A minibinder against an Acinetobacter alpha/beta hydrolase

The starting design was a 92-residue minibinder that rested its second helix, its first two strands and a loop against an alpha/beta hydrolase from Acinetobacter. All structures here were modeled, and every effect on binding is a prediction drawn from them, not a measurement.

Target sequence: MIAHSIGSVIAYNYLIQHPELKIQALITLGSPLAFRVIQCHLQQPIQRPAALCGDWINFYSDADFLSAFPLNQKPFAFTPAIINKQITTDLAHPHLIEGYLRHPEFINNLLKLLKKSA

Starting binder sequence: DSPEELNRPILVRFAVETLKGVYEKSKVVRASQFGSLANMELQAILAMDMLLRMLPVLSAGEPEADYTVNLFYRDKNGERLEHRLRARRVAQ

Co-folded model of the target and the binder:
Amino acid sequence: MIAHSIGSVIAYNYLIQHPELKIQALITLGSPLAFRVIQCHLQQPIQRPAALCGDWINFYSDADFLSAFPLNQKPFAFTPAIINKQITTDLAHPHLIEGYLRHPEFINNLLKLLKKSA
Amino acid sequence: DSPEELNRPILVRFAVETLKGVYEKSKVVRASQFGSLANMELQAILAMDMLLRMLPVLSAGEPEADYTVNLFYRDKNGERLEHRLRARRVAQ
């Protein structure tokens, strides 16, 4: 499951509401989840979704103010932890999904996940 | 911008006012991260606008939601700046 921007908020709520799912990975891109005002719109309590059987990998950009923070503090200090990967996206359009999708760190991690599922 | 200005630490703070309270988030950045002070300022304002647009969508079904996003930082002259944007989910 790959979720960008506001899509990461929707994806979190969906996974919490569907604990019967077996999702092998969650990848969040440009996620605003570190904002407390956004966290108020998450299903409570904020916890690692039971539907997520594998890793949660969060790509955030130091050029993108919406995703400028890792998800490694409460309420996202989970066990197992969210894997936070800092990248730099396009300085002119730092939030656009293209800058995340074409980044070598994203591509390499996606390929690793696909090889595991093969 | 001079090298000194590009590497000066800048505290950028977003404060979102809602009916339930005020939510703050801040980050220390350097203009060199954005290539220029002007682009840092633009990207902060655009981020403020994007954040403001998400909140009414996430609040769908609430009868009245009023959001104000405030952005605070110091400009190239060291002066404190404040930008404020408001979105109001309908009452009518």
């Amino acid at each position: 499951m790959i979720a960008h921007s506001i899509g990461s908020v929707i994806a979190y709520n969906y996974l919490i509401q569907h604990p019967e799912l077996k999702i092998q990975a969650l990848i969040t891109l440009g996620s605003p989840l570190a904002f407390r005002v956004i966290q108020c719109h998450l299903q409570q309590p904020i916890q690692r979704p039971a539907a997520l059987c594998g890793d949660w990998i969060n790509f955030y950009s130091d050029a993108d103010f919406l995703s400028a923070f890792p998800l490694n503090q409460k309420p996202f200090a989970f066990t197992p932890a969210i894997i936070n990967k800092q990248i730099t996206t396009d300085l002119a359009h730092p939030h656009l999904i293209e800058g995340y999708l074409r980044h070598p760190e994203f591509i390499n991690n996606l390929l690793k996940l696909l090889k595991k599922s093969a | 911008d001079s090298p000194e200005e590009l590497n000066r630490p800048i505290l950028v703070r977003f404060a979102v006012e809602t009916l339930k309270g005020v939510y703050e988030k801040s980050k220390v950045v350097r203009a060199s991260q954005f290539g220029s002070l002007a682009n840092m300022e633009l990207q902060a304002i655009l981020a403020m606008d994007m954040l403001l647009r998400m909140l009414p969508v996430l609040s769908a079904g609430e009868p009245e939601a009023d959001y104000t996003v405030n952005l605070f930082y110091r400009d190239k002259n060291g002066e404190r700046l404040e930008h404020r944007l408001r979105a109001r989910r309908v009452a009518q």

Much of the binder gathered around Phe65, in a loop of the target. Val12, Phe14 and Val29 met it from the strands, Phe34 from the loop, and Met40, Gln43, Ala44 and Ala47 from the helix. Farther along, the helix laid methionines and leucines over a largely nonpolar target surface that included Ile6, Val37, Ile38 and Leu66. Hydrogen bonds to the target's backbone came from the binder's Lys27, Gln33, Asn39 and Gln43. Each variant was compared with its parent sequence, the best design up to that point.

The first variant put serine in place of Leu55, in the binder's second helix, and came out far behind in the prediction. The leucine had rested on the target's Val37, and with serine the model found no reliable placement for the binder. A small hydroxyl side chain probably made a poor cover for that nonpolar spot. Leu55 stayed.

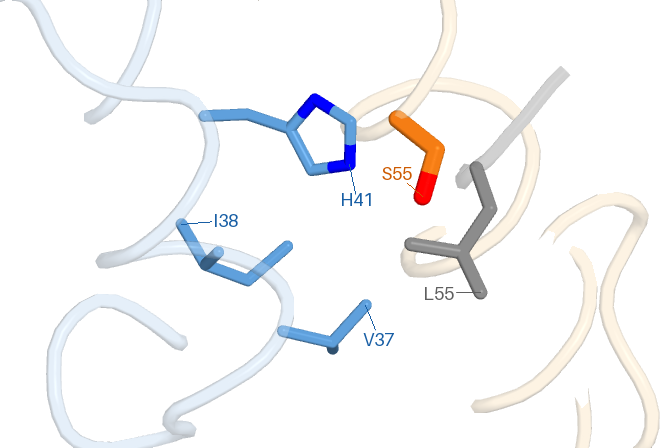
Serine in place of binder Leu55, with the old side chain gray, the new one orange, and the target's Val37, Ile38 and His41 blue. These views use one predicted model apiece and draw its polar contacts as dashes; only those that persist from model to model count as bonds in the text.

With phenylalanine in place of Met50 and isoleucine in place of Val57, predicted affinity was much lower. Both sites lay on the same helix, where Met50 had touched the target's Leu66 and His95, and Val57 its Ile6. Both substitutions added bulk, so crowding was plausible, but the modeled complex was too uncertain to locate any clash. Neither was kept.

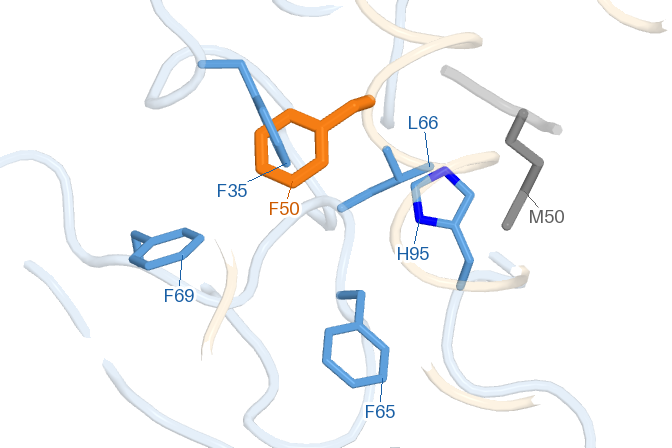
Phenylalanine in place of binder Met50, overlaid on the parent's pose near target Phe35, Phe65, Leu66, Phe69 and His95.

Leucine in place of Tyr23, on the second strand, made the design far less likely to bind, by the model. The tyrosine had spread across Arg36, Val37 and Cys40 on a target helix. Leucine is shorter and lacks a flat ring, and it may have been unable to span that surface. No convincing bound arrangement emerged, and the tyrosine was retained.

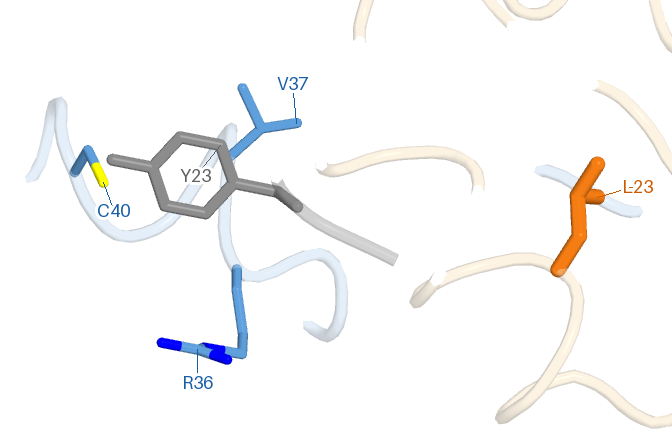
Leucine in place of binder Tyr23, superimposed on the parent's pose beside target Arg36, Val37 and Cys40.

Serine in place of Asn39, together with valine in place of Met40, was computed to be unfavorable. In this part of the binder's helix, serine gave up asparagine's hydrogen bond to the backbone of target Leu91, and valine only grazed the Phe65 ring on which methionine had lain. The binder's Gln43 picked up a bond to Leu91, its Lys27 reached target Asp62, and its Ala47 shifted from target Phe65 to Leu66. These adjustments apparently did not make up for the shorter side chains, and the pair was dropped.

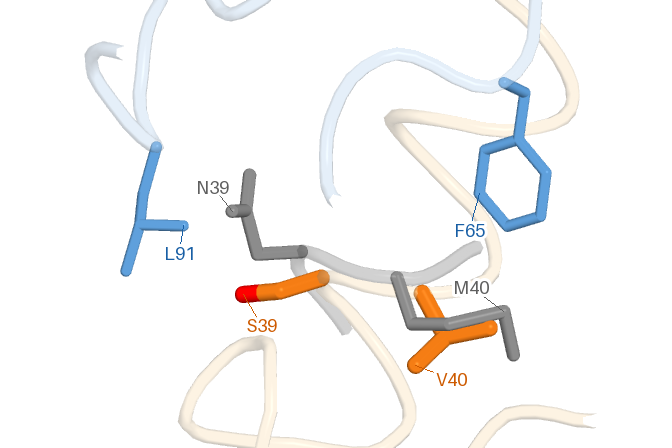
Valine in place of binder Met40 and serine in place of Asn39, with target Phe65 and Leu91.

Predicted affinity fell steeply with leucine in place of Phe34. From the binder's loop, the phenylalanine had leaned on the target's Ala63 and Phe65, whereas the variant could not be placed with confidence. Since leucine is also hydrophobic, the size or shape of the ring seemed to matter. The parent sequence was unchanged.

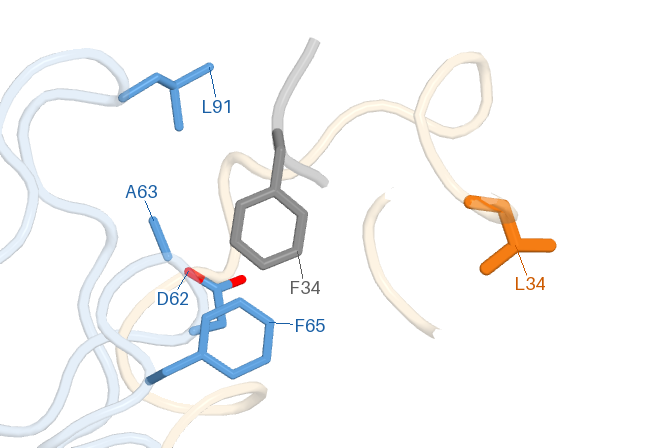
Leucine in place of binder Phe34, laid onto the parent's pose among target Asp62, Ala63, Phe65 and Leu91.

A variant with arginine in place of Ala47 and valine in place of Met54 finished far behind in the prediction and was set aside. On the binder's helix, Ala47 had sat against target Phe65, while Met54 had extended to target Ile6 and Pro32. Arginine may have forced bulk and charge into a tight nonpolar space, and valine has less reach than methionine and suits a helix less well. The binder's position became uncertain, and either substitution could have been responsible.

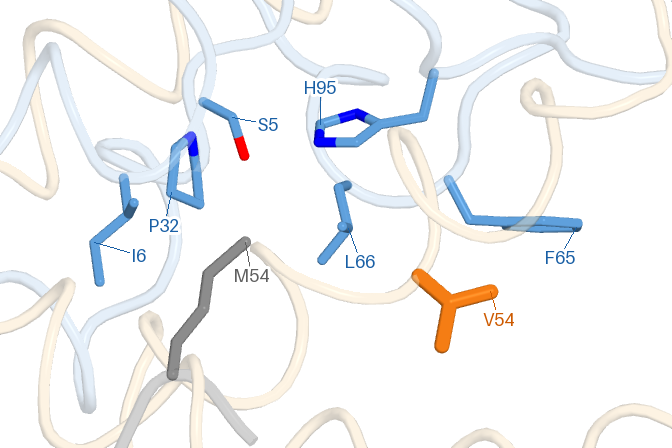
Valine in place of binder Met54, overlaid on the parent's pose with target residues including Ile6, Pro32 and His95.

Glutamate in place of Gln43 and lysine in place of Leu58 were together computed to be strongly unfavorable. Glutamate still lay against the target's Phe65 and Pro94 but lost the hydrogen bond to the backbone of Ala92, as might be expected when an amide donor becomes a carboxylate. Leu58 had nestled among target Ile6, Val9 and His41, with a bond from its backbone to the histidine, whereas lysine held no lasting contact. The binder's Asn39 also let go of target Leu91, and its Val57 of Ile6, although its Pro56 met His41. Both substitutions were discarded.

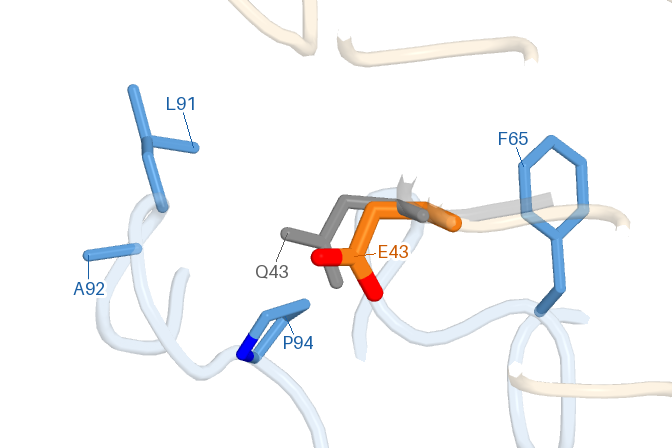
Glutamate in place of binder Gln43, with target Phe65, Leu91, Ala92 and Pro94.

Glutamine in place of Met50, combined with alanine in place of Leu51, gave a much lower predicted affinity. Glutamine kept methionine's target partners, Leu66 and His95, though with a more polar group. Alanine merely brushed Leu66, where leucine had filled the space between target Phe35, Ile38 and Leu66, and the backbone bond from binder Leu58 to target His41 also disappeared. Loss of nonpolar burial at the middle of the helix was a likely cause, and the parent sequence stood.

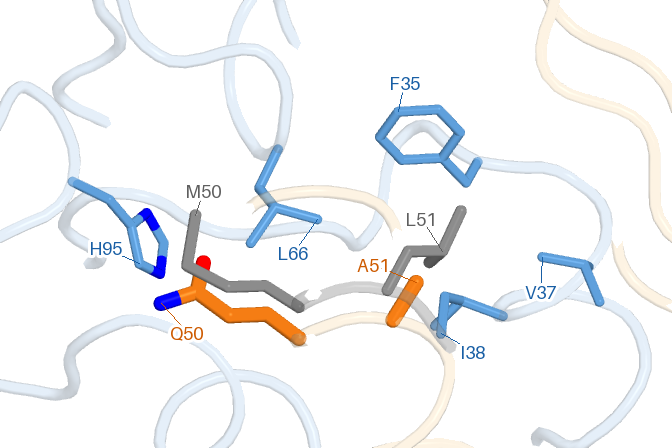
Glutamine in place of binder Met50 and alanine in place of Leu51, with target Phe35, Val37, Ile38, Leu66 and His95.

On its own, phenylalanine in place of Met50 left the design far less likely to bind, by the model. Again there was no dependable bound structure, so this substitution was enough to account for the earlier result without isoleucine at position 57. The flexible methionine and glutamine had both fitted beside target Leu66 and His95, which suggested that the site had no room for a rigid ring. Methionine remained.

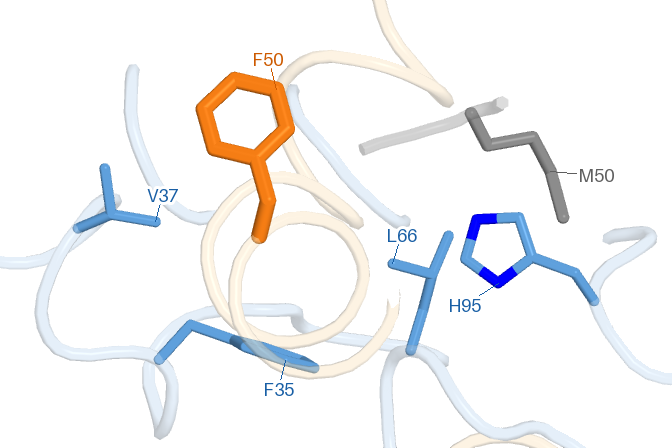
Phenylalanine in place of binder Met50, superimposed on the parent's pose by target Phe35, Val37, Leu66 and His95.

Lysine in place of Gln33, in the binder's loop, came out behind in the prediction. It exchanged a hydrogen bond to the backbone of target Asp62 for a salt bridge with the same residue, while binder Leu58 gained contact with target Ile38. Charged groups must shed water to pair, and this bridge may not have repaid both that cost and the lost bond. Lysine was not adopted.

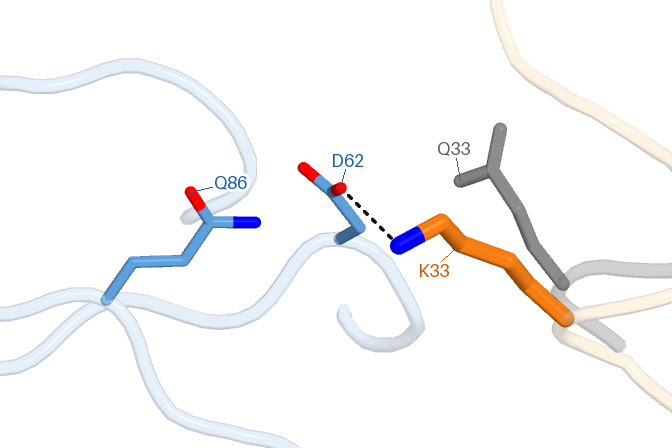
Lysine in place of binder Gln33, with target Asp62 and Gln86.

With alanine in place of Val57 and phenylalanine in place of Asn70, predicted affinity was higher. Alanine only skimmed target Ile6, against which valine had rested, and position 70, on the binder's third strand, had no persistent target contact before or after. Binder Ala47 gained contact with target Leu66, while binder Leu58 lost its backbone bond to target His41. These contacts did not readily explain the gain. Alanine's preference for helices or phenylalanine's for strands might have steadied the fold, but neither was tested alone. This variant became the parent sequence.

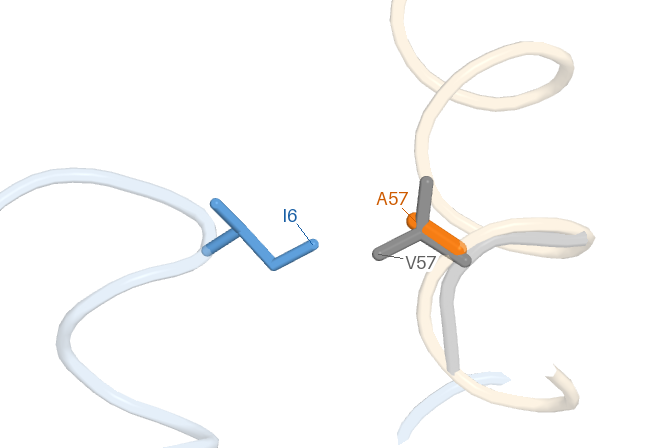
Alanine in place of binder Val57, next to target Ile6.

Against the new parent sequence, asparagine in place of Asp1 and serine in place of Ala60 were computed to be unfavorable. Both lay in binder loops, and neither the old nor the new residues engaged the target consistently. The contacts offered no explanation, and the pair was not carried forward.

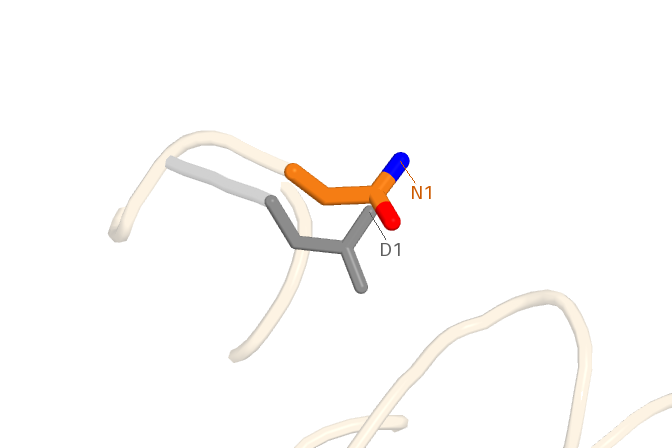
Asparagine in place of binder Asp1, with no target residue near enough to be drawn.

Glutamate in place of Asn39 and isoleucine in place of Leu58 put the design far behind in the prediction. Glutamate hardly reached target Leu91, whose backbone the asparagine had bonded. Isoleucine kept the target's Ile6 and His41 but traded Val9 for Ile38, and binder Gln33 lost its bond to target Asp62. The missing hydrogen bonds, the altered branching at position 58, or both could have mattered. Neither substitution was retained.

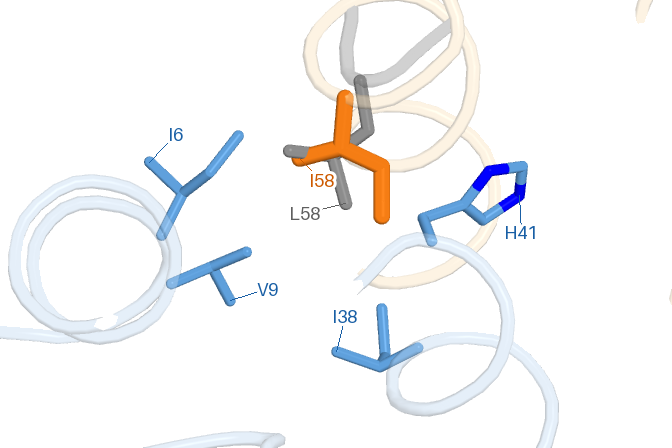
Isoleucine in place of binder Leu58, among target Ile6, Val9, Ile38 and His41.

By the model, alanine in place of Ser32 made binding much less likely. This loop serine had no regular contact with the target, yet without it the binder had no well-defined placement. Its hydroxyl may have helped shape the loop bearing Gln33 and Phe34, although the interface contacts could not show this. Serine was kept.

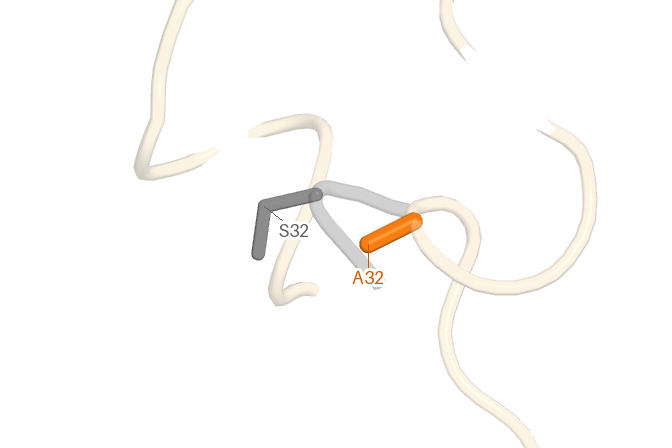
Alanine in place of binder Ser32, laid onto the parent's pose, with no target residue close enough to show.

Predicted affinity was lower with glycine in place of Lys27 and histidine in place of Gln33. From the second strand, the lysine had lain along target Ala68 and Phe69 and bonded to the Ala68 backbone, whereas glycine scarcely met Phe69. Histidine touched target Asp62 without glutamine's hydrogen bond. Binder Phe14 and Leu51 gained contacts with target Phe69 and Val37, respectively, while binder Gln43 slipped off Phe65. The losses seemed to outweigh the gains, and the variant was dropped.

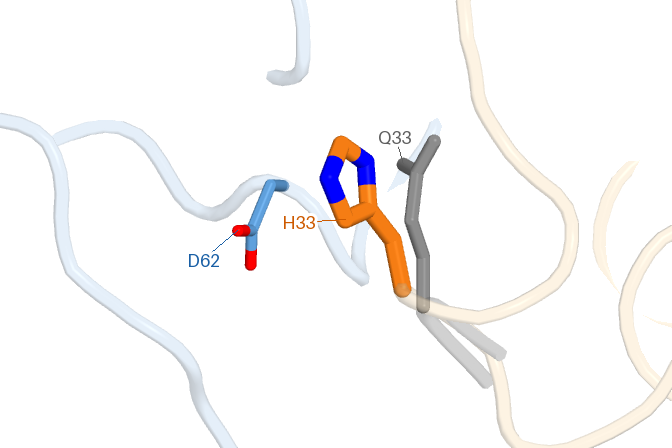
Histidine in place of binder Gln33, beside target Asp62.

Phenylalanine in place of Pro56 came out ahead in the prediction. Neither residue stayed in contact with the target, but the neighboring binder Leu55 now reached target Ile38, while binder Leu51 left target Leu66. Proline lacks the backbone hydrogen needed for regular helical bonding, so its removal may have let this part of the helix settle more favorably. The substitution was carried forward.

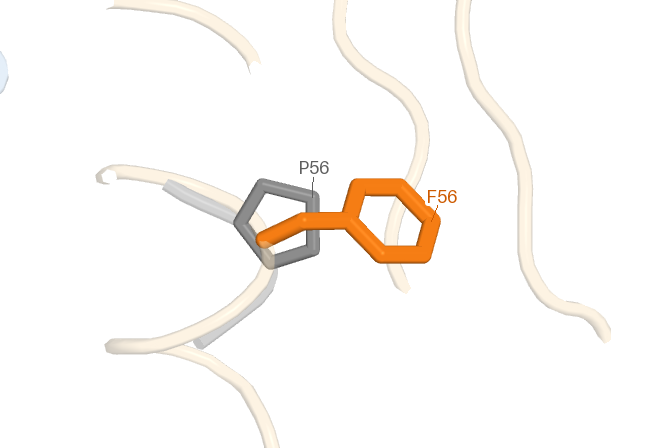
Phenylalanine in place of binder Pro56, with no target residue within drawing range.

That variant was the best overall, with a predicted affinity far higher than that of the starting design and a confidently modeled interface. It carried phenylalanine in place of Pro56, alanine in place of Val57 and phenylalanine in place of Asn70.

Final binder sequence: DSPEELNRPILVRFAVETLKGVYEKSKVVRASQFGSLANMELQAILAMDMLLRMLFALSAGEPEADYTVFLFYRDKNGERLEHRLRARRVAQ

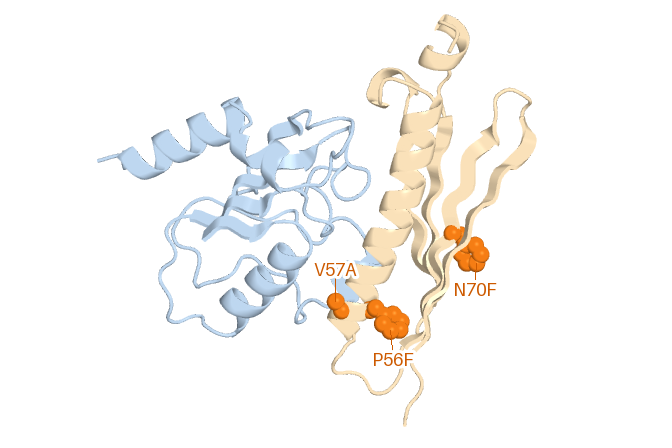
The whole final complex, with the target pale blue, the binder pale orange, and side chains that differ from the start as orange spheres.

The predictions favored a binder that enclosed the target's Phe65 and covered the nonpolar surface running from Leu66 to Ile6. On the binder, single substitutions supported aromatic rings at 23 and 34, flexible methionine at 50, leucine at 55, and serine and glutamine at loop positions 32 and 33. Paired substitutions pointed, less certainly, to long nonpolar side chains at 40, 51, 54 and 58, a small one at 47, and lysine at 27 and neutral amides at 39 and 43 to bond with the target's backbone. Variants that cut back the main nonpolar contacts, added bulk at 47 or 50, or replaced the bonding amides with charged groups were disfavored. What the model preferred was to keep those side chains and adjust positions with little or no target contact, leaving the helix with phenylalanine instead of proline at 56 and with alanine at 57, the latter alongside phenylalanine at strand position 70.